Binder replacements against the ATP synthase epsilon chain

The target is the ATP synthase epsilon chain from an Elusimicrobiota bacterium.

Target sequence: MNKLLLTILTPNRVLVENLEVESITIPAWDGEMCVLPGHIPYMAQLREGILKYKNGTDEEYISIFWGFFEVYKNKVTILAEDANTPKEIDEEKTRQEYQRAKDALISGGKKESMDELEAQMKKMMINLKLMNIRPKKKNN

Starting minibinder sequence: MSRRRRRIRRRRLRRRYERKFGEAVAIYSEYKKAKEKGADKEVLRKILERLAVVMKEQRKIEFKLR

Co-folded model of the target and the binder:
């Protein structure tokens, strides 16, 4: 059977480890990149965006925030500064934090704090985009 | 700032970015070797902490290149 093994790491945790998948779409530096079994050895930078992986009819989506990835012998390792599954995102809280960051940016401030605020806002925008792709299911 | 000065500065930033990428790859290699040798969680965590610092520095350079 021709499959990839996906591992997603952040400094704090292993989000996914050795998961068998058929394909992975990665937010690489120069654009989205699809990895299939048999892909040549490759290593590149990630941008903030949404990683997708497929196994059969199952599709899963994960927000990824800066890092790099390696493809080697059908193993794909994602090393990200931060990463989130849809279940981990509180959409309402994220919207509130985004508004607070936006208000702080309008008020101005020190350049270093503005850079951090911009990074935070990019994370929140991607997480909100993820919720548009994978809205939470209706309660039972 | 002149067109030529912006081009020189951008090329220097790109070189810094590539150097930081090389540093990150080296630390990741340390992580892989330590994991293969069965290093305990604390050793692995410290390697990942070093990696996180370099990755954050790369991100800052990348934002300047946008």
């Amino acid at each position: 059977m021709n499959k990839l093994l996906l591992t997603i790491l952040t400094p704090n945790r292993v989000l996914v480890e050795n998961l068998e998948v058929e394909s992975i779409t990665i937010p690489a530096w120069d654009g989205e990149m699809c990895v299939l079994p048999g892909h040549i050895p490759y290593m590149a930078q990630l941008r903030e965006g949404i990683l997708k992986y497929k196994n059969g009819t199952d599709e899963e989506y994960i927000s990824i925030f800066w890092g790099f990835f390696e493809v080697y012998k059908n193993k794909v390792t994602i090393l990200a500064e931060d990463a989130n599954t849809p279940k981990e995102i509180d959409e309402e809280k994220t919207r509130q934090e985004y508004q607070r960051a936006k208000d702080a940016l309008i008020s101005g401030g020190k350049k270093e704090s503005m850079d951090e605020l911009e990074a935070q806002m990019k994370k929140m925008m991607i997480n909100l985009k993820l919720m548009n792709i994978r809205p939470k299911k209706k309660n039972n | 700032m002149s067109r030529r000065r912006r081009r020189i500065r951008r090329r220097r930033l790109r070189r810094r970015y590539e150097r930081k990428f090389g540093e990150a790859v080296a630390i990741y290699s340390e992580y892989k070797k330590a994991k293969e040798k069965g290093a305990d969680k604390e050793v692995l965590r410290k390697i990942l902490e070093r990696l996180a610092v370099v990755m954050k520095e790369q991100r800052k350079i990348e934002f300047k290149l946008r």

All structures and binding outcomes here are computational estimates, and none has been measured.

1. Problem: In the starting binder, K35 on helix 1 forms a salt bridge with target E17, and L51 on helix 2 rests against target F68. What do K35S and L51W do? Solution: They are predicted to improve binding greatly, and this design becomes the incumbent. S35 makes no lasting contact, but W51 spreads across target P11, G67, F68, L79, A80 and E81. The broad ring probably covers a largely nonpolar patch that leucine cannot fill, though its effect is not isolated.

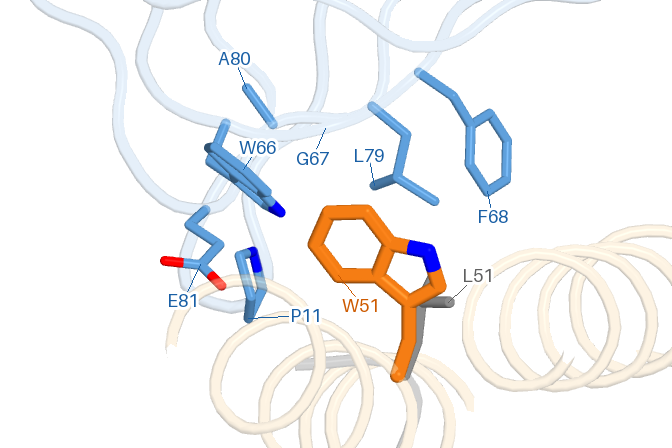
L51W beside target P11, F68, L79 and E81, with the old side chain gray, the new one orange and target residues blue. In every panel, a dashed line is a polar contact in that particular model; the discussion ignores those that don't recur across predictions.

2. Problem: Binder F21 lies against target Q45 and F68, while binder K32 pairs with target E70. How do F21Y and K32E fare? Solution: The modelled interaction gets weaker, so the incumbent stays. Y21 keeps the same partners, but E32 puts a negative charge beside target E70. Trading attraction for repulsion is the likely cost.

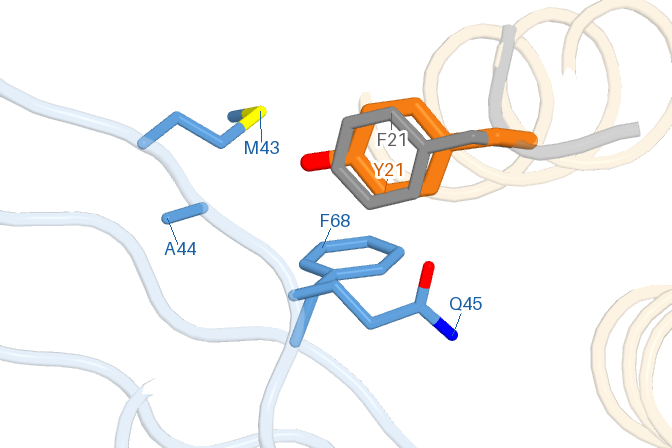
F21Y beside target M43, Q45 and F68.

3. Problem: On binder helix 2, L48 touches target P11 and L79, and A52 touches target P11. What follows from L48Y and A52E? Solution: The pair is predicted to be severely damaging and is dropped. No reliable bound arrangement emerges, so contacts cannot explain the loss. Larger, more polar side chains may fit poorly around the target's proline.

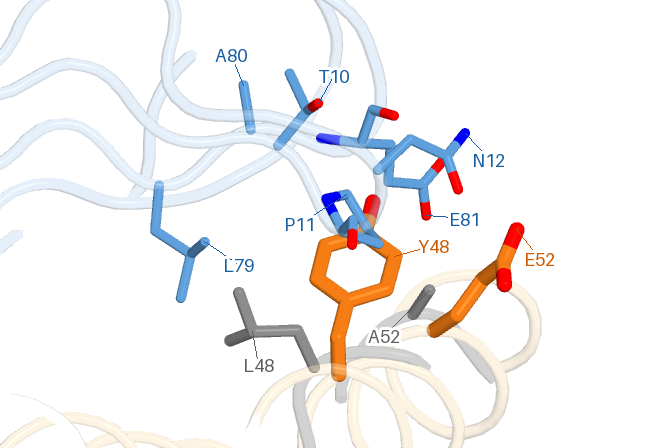
L48Y and A52E overlaid on the incumbent's pose, near target P11, N12 and L79.

4. Problem: Binder Y17 hydrogen-bonds to target Q45 and touches target W66, while binder L48 meets target P11 and L79. What happens with Y17P and L48I? Solution: Binding is predicted to be greatly impaired, and neither is kept. I48 retains its partners, but P17 has no stable contact, the binder shifts, and its W51 loses target P11 and E81. Proline lacks the backbone NH that helical hydrogen bonding needs, so it plausibly distorts helix 1.

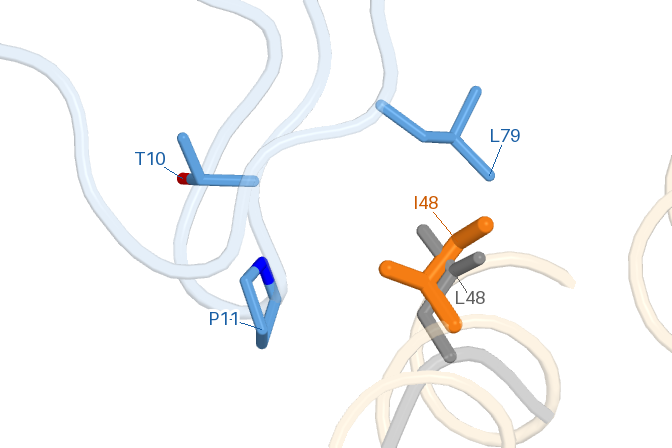
L48I beside target T10, P11 and L79.

5. Problem: Binder A24 grazes target F68. Binder Y28 lies across target M43, F68, E70, T77 and L79, hydrogen-bonding to E70. Binder M55 touches target W66, G67 and E81, with a backbone hydrogen bond to W66. What do A24L, Y28F and M55R bring? Solution: They are predicted to be advantageous, and all enter the incumbent. L24 reaches target W66 and F68, F28 gives up its hydrogen bond but adds target F69, and R55 forms a salt bridge with target E81. Fuller nonpolar packing and the new charge pair may together outweigh the lost hydrogen bonds, including those to target Q45.

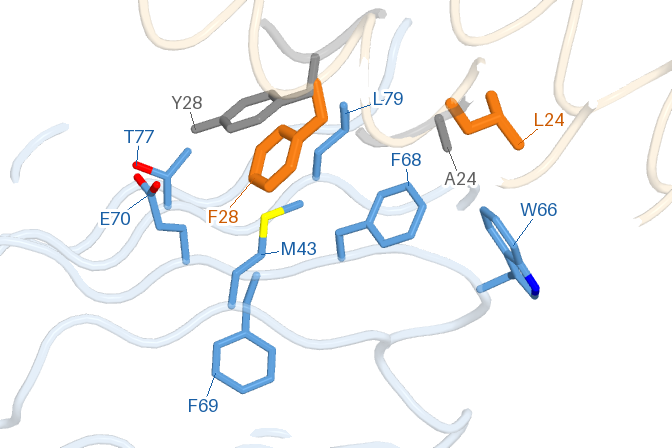
Y28F and A24L among target M43, W66, F68, E70 and L79.

6. Problem: Binder K32 both touches target E70 and forms a salt bridge with it, and binder A52 sits against target P11. What is the effect of K32L and A52G? Solution: The modelled interaction gets stronger, making this the incumbent. L32 lies against target E70 and T77, while G52 only brushes target P11. Binder L48 gains contact with target L9, and binder R59 packs against target E81. Removing the methyl group at 52 may let helix 2 settle better, but the credit cannot be divided.

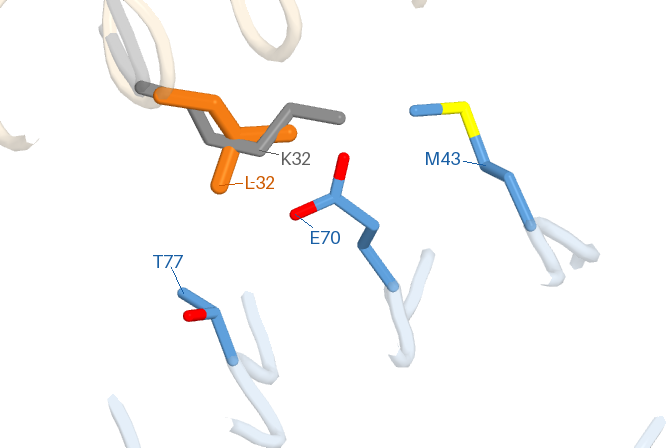
K32L beside target M43, E70 and T77.

7. Problem: Binder F21 touches target Q45, W66 and F68, binder V25 touches target F68, and the binder's terminal R66 skims target D115. How do F21Y, V25L and R66N compare? Solution: They are predicted to be tolerated, with no clear gain, and the incumbent stands. Y21 adds a hydrogen bond to target Q45, L25 stays on target F68, and N66 has no regular partner. Tolerance of tyrosine here suggests that K32E is the main liability in design 2.

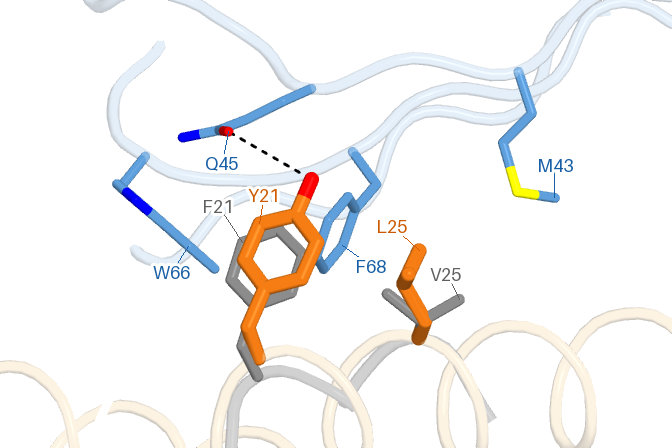
F21Y and V25L near target Q45, W66 and F68.

8. Problem: Binder L32 contacts target E70 and T77. Binder R55 and R59 both form salt bridges with target E81, and R55 also touches target W66. What comes of L32K, R55Q and R59E? Solution: They are predicted to impair binding sharply and are discarded. The complex cannot be modelled with confidence. Since earlier incumbents carry K32, the likelier cause is removing both positive partners of target E81 while placing an acid nearby.

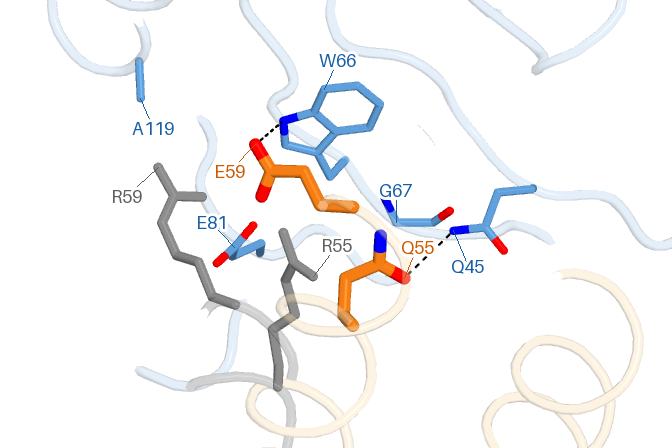
R55Q and R59E near target W66 and E81.

9. Problem: Binder L24 rests on target W66 and F68, binder Y31 on target L9, and binder F63 on the target helix at D115, E116 and A119. What do L24A, Y31R and F63I do? Solution: The set is predicted to be very damaging and is not retained. No dependable pose is found. Shrinking side chains at 24 and 63 while putting a charge beside target L9 could all cost nonpolar packing, and no single culprit can be named.

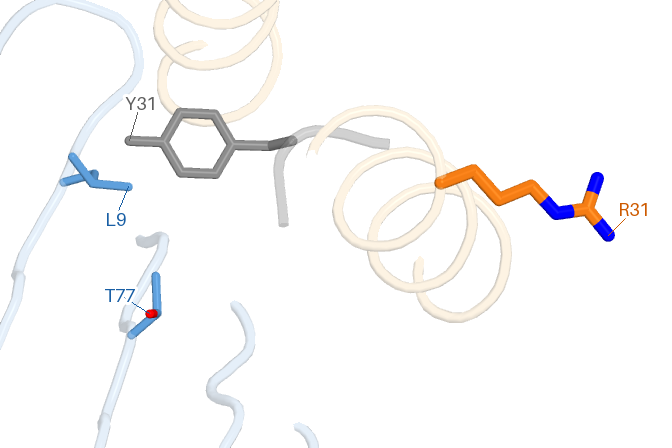
Y31R overlaid on the incumbent's pose, near target L9 and T77.

10. Problem: Binder L24 contacts target W66 and F68, binder S29 grazes target M43, and binder K64 has no consistent partner. What results from L24K, S29L and K64H? Solution: The modelled interaction gets much weaker, leaving the incumbent in place. K24 keeps its neighbours and adds a salt bridge to target E81, L29 meets target M43, and H64 reaches target Y42 and A44. However, the binder moves and its F21 loses target Q45, W66 and F68. The new contacts apparently do not repay the disrupted aromatic packing.

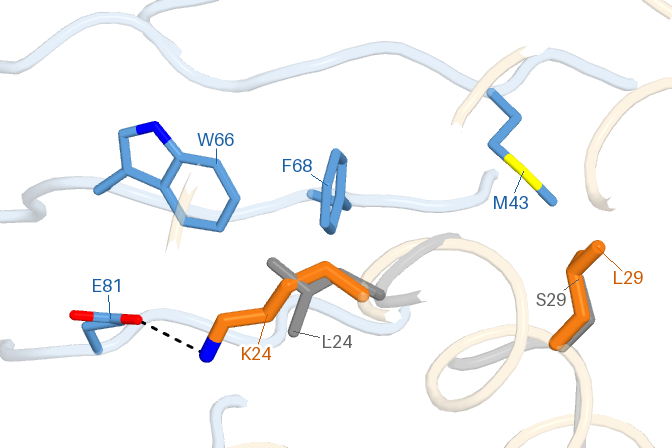
L24K and S29L near target M43, W66, F68 and E81.

11. Problem: Binder L32 touches target E70 and T77, and binder Q58 touches target W66. How do L32K and Q58H fare? Solution: Predicted binding is essentially unchanged, so the incumbent remains. K32 regains the salt bridge to target E70 but loses T77, and H58 stays against target W66. Lysine and leucine seem comparable at 32, which points to A52G as the source of the gain in design 6, although Q58H clouds the comparison.

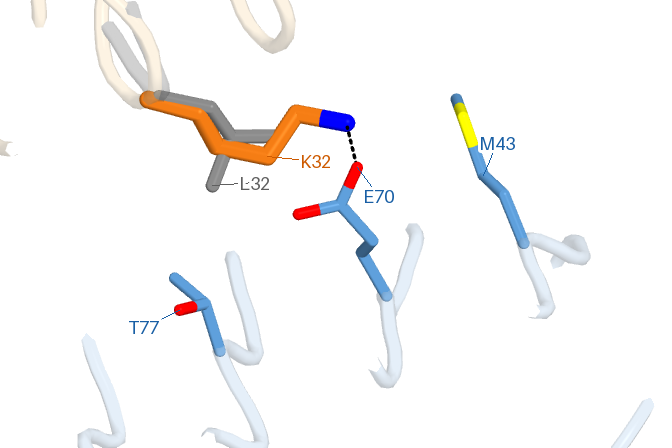
L32K beside target M43, E70 and T77.

12. Problem: Binder W51 spans target P11, W66, G67, F68, L79, A80 and E81, while binder G52 just brushes target P11. What follows from W51Y and G52H? Solution: Binding is predicted to be heavily impaired, and both are set aside. Y51 keeps only target F68 and L79, and H52 presses against target P11. Tyrosine's smaller ring probably leaves the patch underfilled, and histidine may crowd the proline.

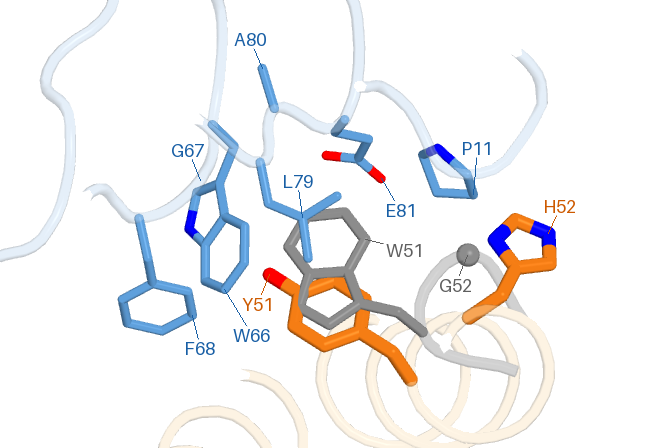
W51Y and G52H among target P11, W66, F68, L79 and E81.

13. Problem: Binder F28 covers target M43, F68, F69, E70, T77 and L79, whereas binder E36 hardly reaches target Y72. What happens with F28L and E36D? Solution: The replacements are predicted to be highly damaging, and the incumbent holds. There is no trustworthy pose to inspect. Because E36 is peripheral, losing the flat ring that lies across the target's strands is the more plausible cause.

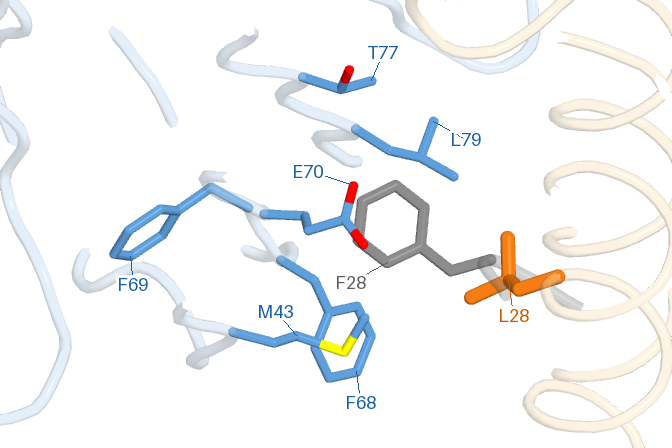
F28L overlaid on the incumbent's pose, near target M43, F68, E70 and L79.

14. Problem: Binder L32 sits against target E70 and T77, with binder E36 skimming target Y72. What do L32F and E36A bring? Solution: The modelled interaction gets weaker, and neither is adopted. F32 keeps target E70 but exchanges T77 for Y72, and A36 makes no lasting contact. A rigid ring may suit this polar edge less well than leucine or lysine, though E36A could also contribute.

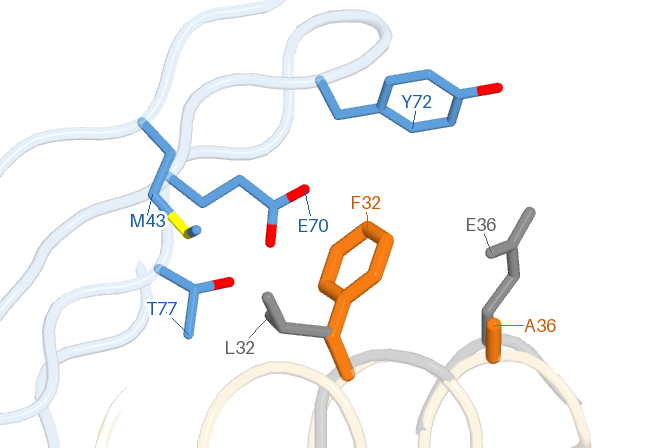
L32F and E36A near target E70, Y72 and T77.

15. Problem: Binder F28 lies on target M43, F68, F69, E70, T77 and L79, and binder L48 on target L9 and L79. What is the effect of F28L and L48F? Solution: They are predicted to impair binding greatly and are not carried forward. F48 adds target T10 and P11, but L28 loses target F69, E70 and T77. Binder L24 also leaves target F68, and binder W51 leaves target L79. Together with design 13, this suggests that 28 needs its ring, while bulk at 48 may disturb neighbouring packing.

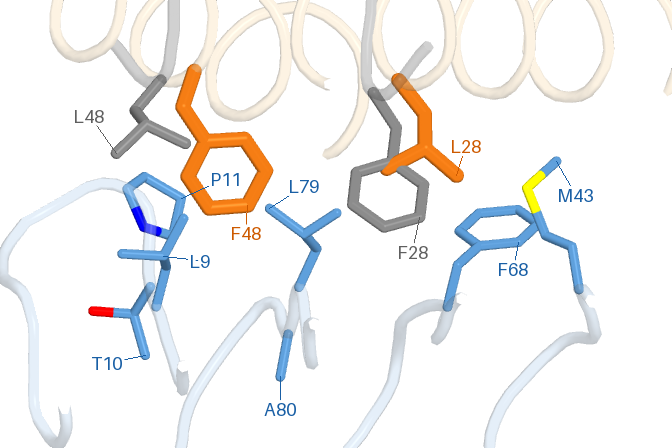
F28L and L48F among target L9, P11, M43, F68 and L79.

16. Problem: Binder R55 forms a salt bridge with target E81 and, like binder Q58, touches target W66. What comes of R55E and Q58K? Solution: The pair is predicted to be severely damaging, so the incumbent stays. No convincing complex is obtained. Glutamate at 55 would probably repel target E81, and a lysine further along the helix appears unable to compensate.

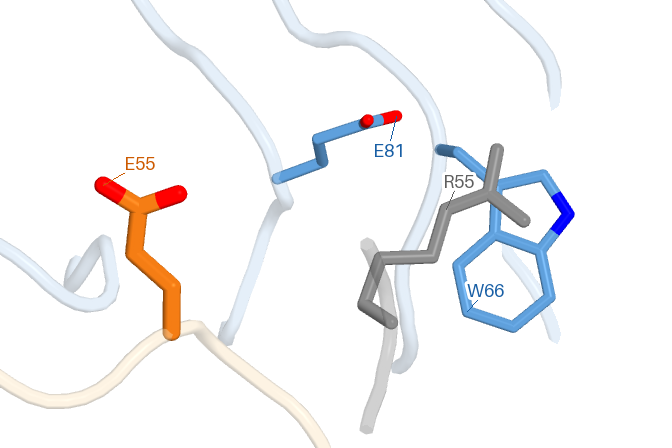
R55E overlaid on the incumbent's pose, near target W66 and E81.

17. Problem: Binder Y31 touches target L9, and binder R55 lies against target W66 and E81, pairing with the latter's charge. How do Y31F and R55M fare? Solution: The modelled interaction gets far weaker, and both are dropped. F31 and M55 keep the same neighbours, but the salt bridge disappears and binder L48 loses target L9. Methionine serves at 55 in design 1, yet this incumbent seems to rely on the charge. A role for the missing tyrosine hydroxyl cannot be excluded.

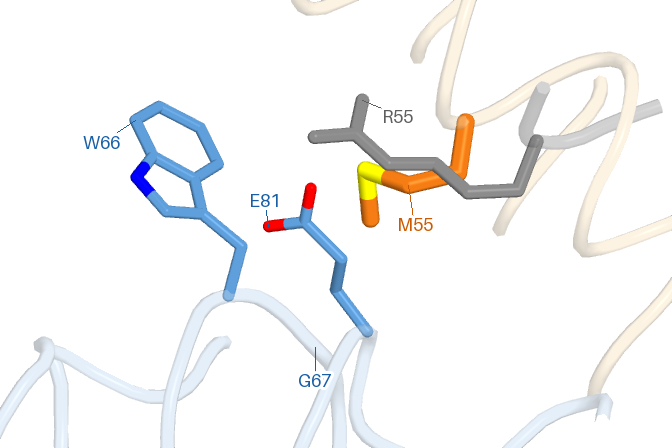
R55M beside target W66, G67 and E81.

The best overall is design 6, which carries A24L, Y28F, K32L, K35S, L51W, A52G and M55R. It has a confidently modelled interface and is predicted to bind far better than the starting binder.

Final sequence: MSRRRRRIRRRRLRRRYERKFGELVAIFSEYLKASEKGADKEVLRKILERWGVVRKEQRKIEFKLR

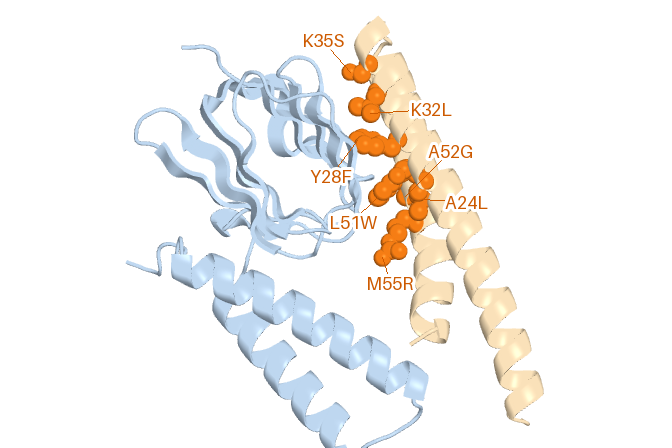
The whole final complex, with the target pale blue, the binder pale orange and side chains that differ from the start as orange spheres.

The predictions favor a binder that covers the target's strands around F68 and L79 with broad rings: phenylalanine at binder position 28 and tryptophan at 51. Around these, they favor an aromatic residue at 21 and leucine at 24 against target W66 and F68, with Y31 and L48 against target L9. Binder F63 extends the interface to the target helix near A119. Glycine at 52 leaves room for target P11, arginines at 55 and 59 complement target E81, and either leucine or lysine suits 32 beside target E70.

They disfavor smaller side chains at binder positions 28 and 51, extra bulk at 48 and 52, charges at 24 and 31, proline within helix 1, loss of the positive charge at 55, and acids facing target E70 or E81. Because every design combines replacements, each preference remains an inference.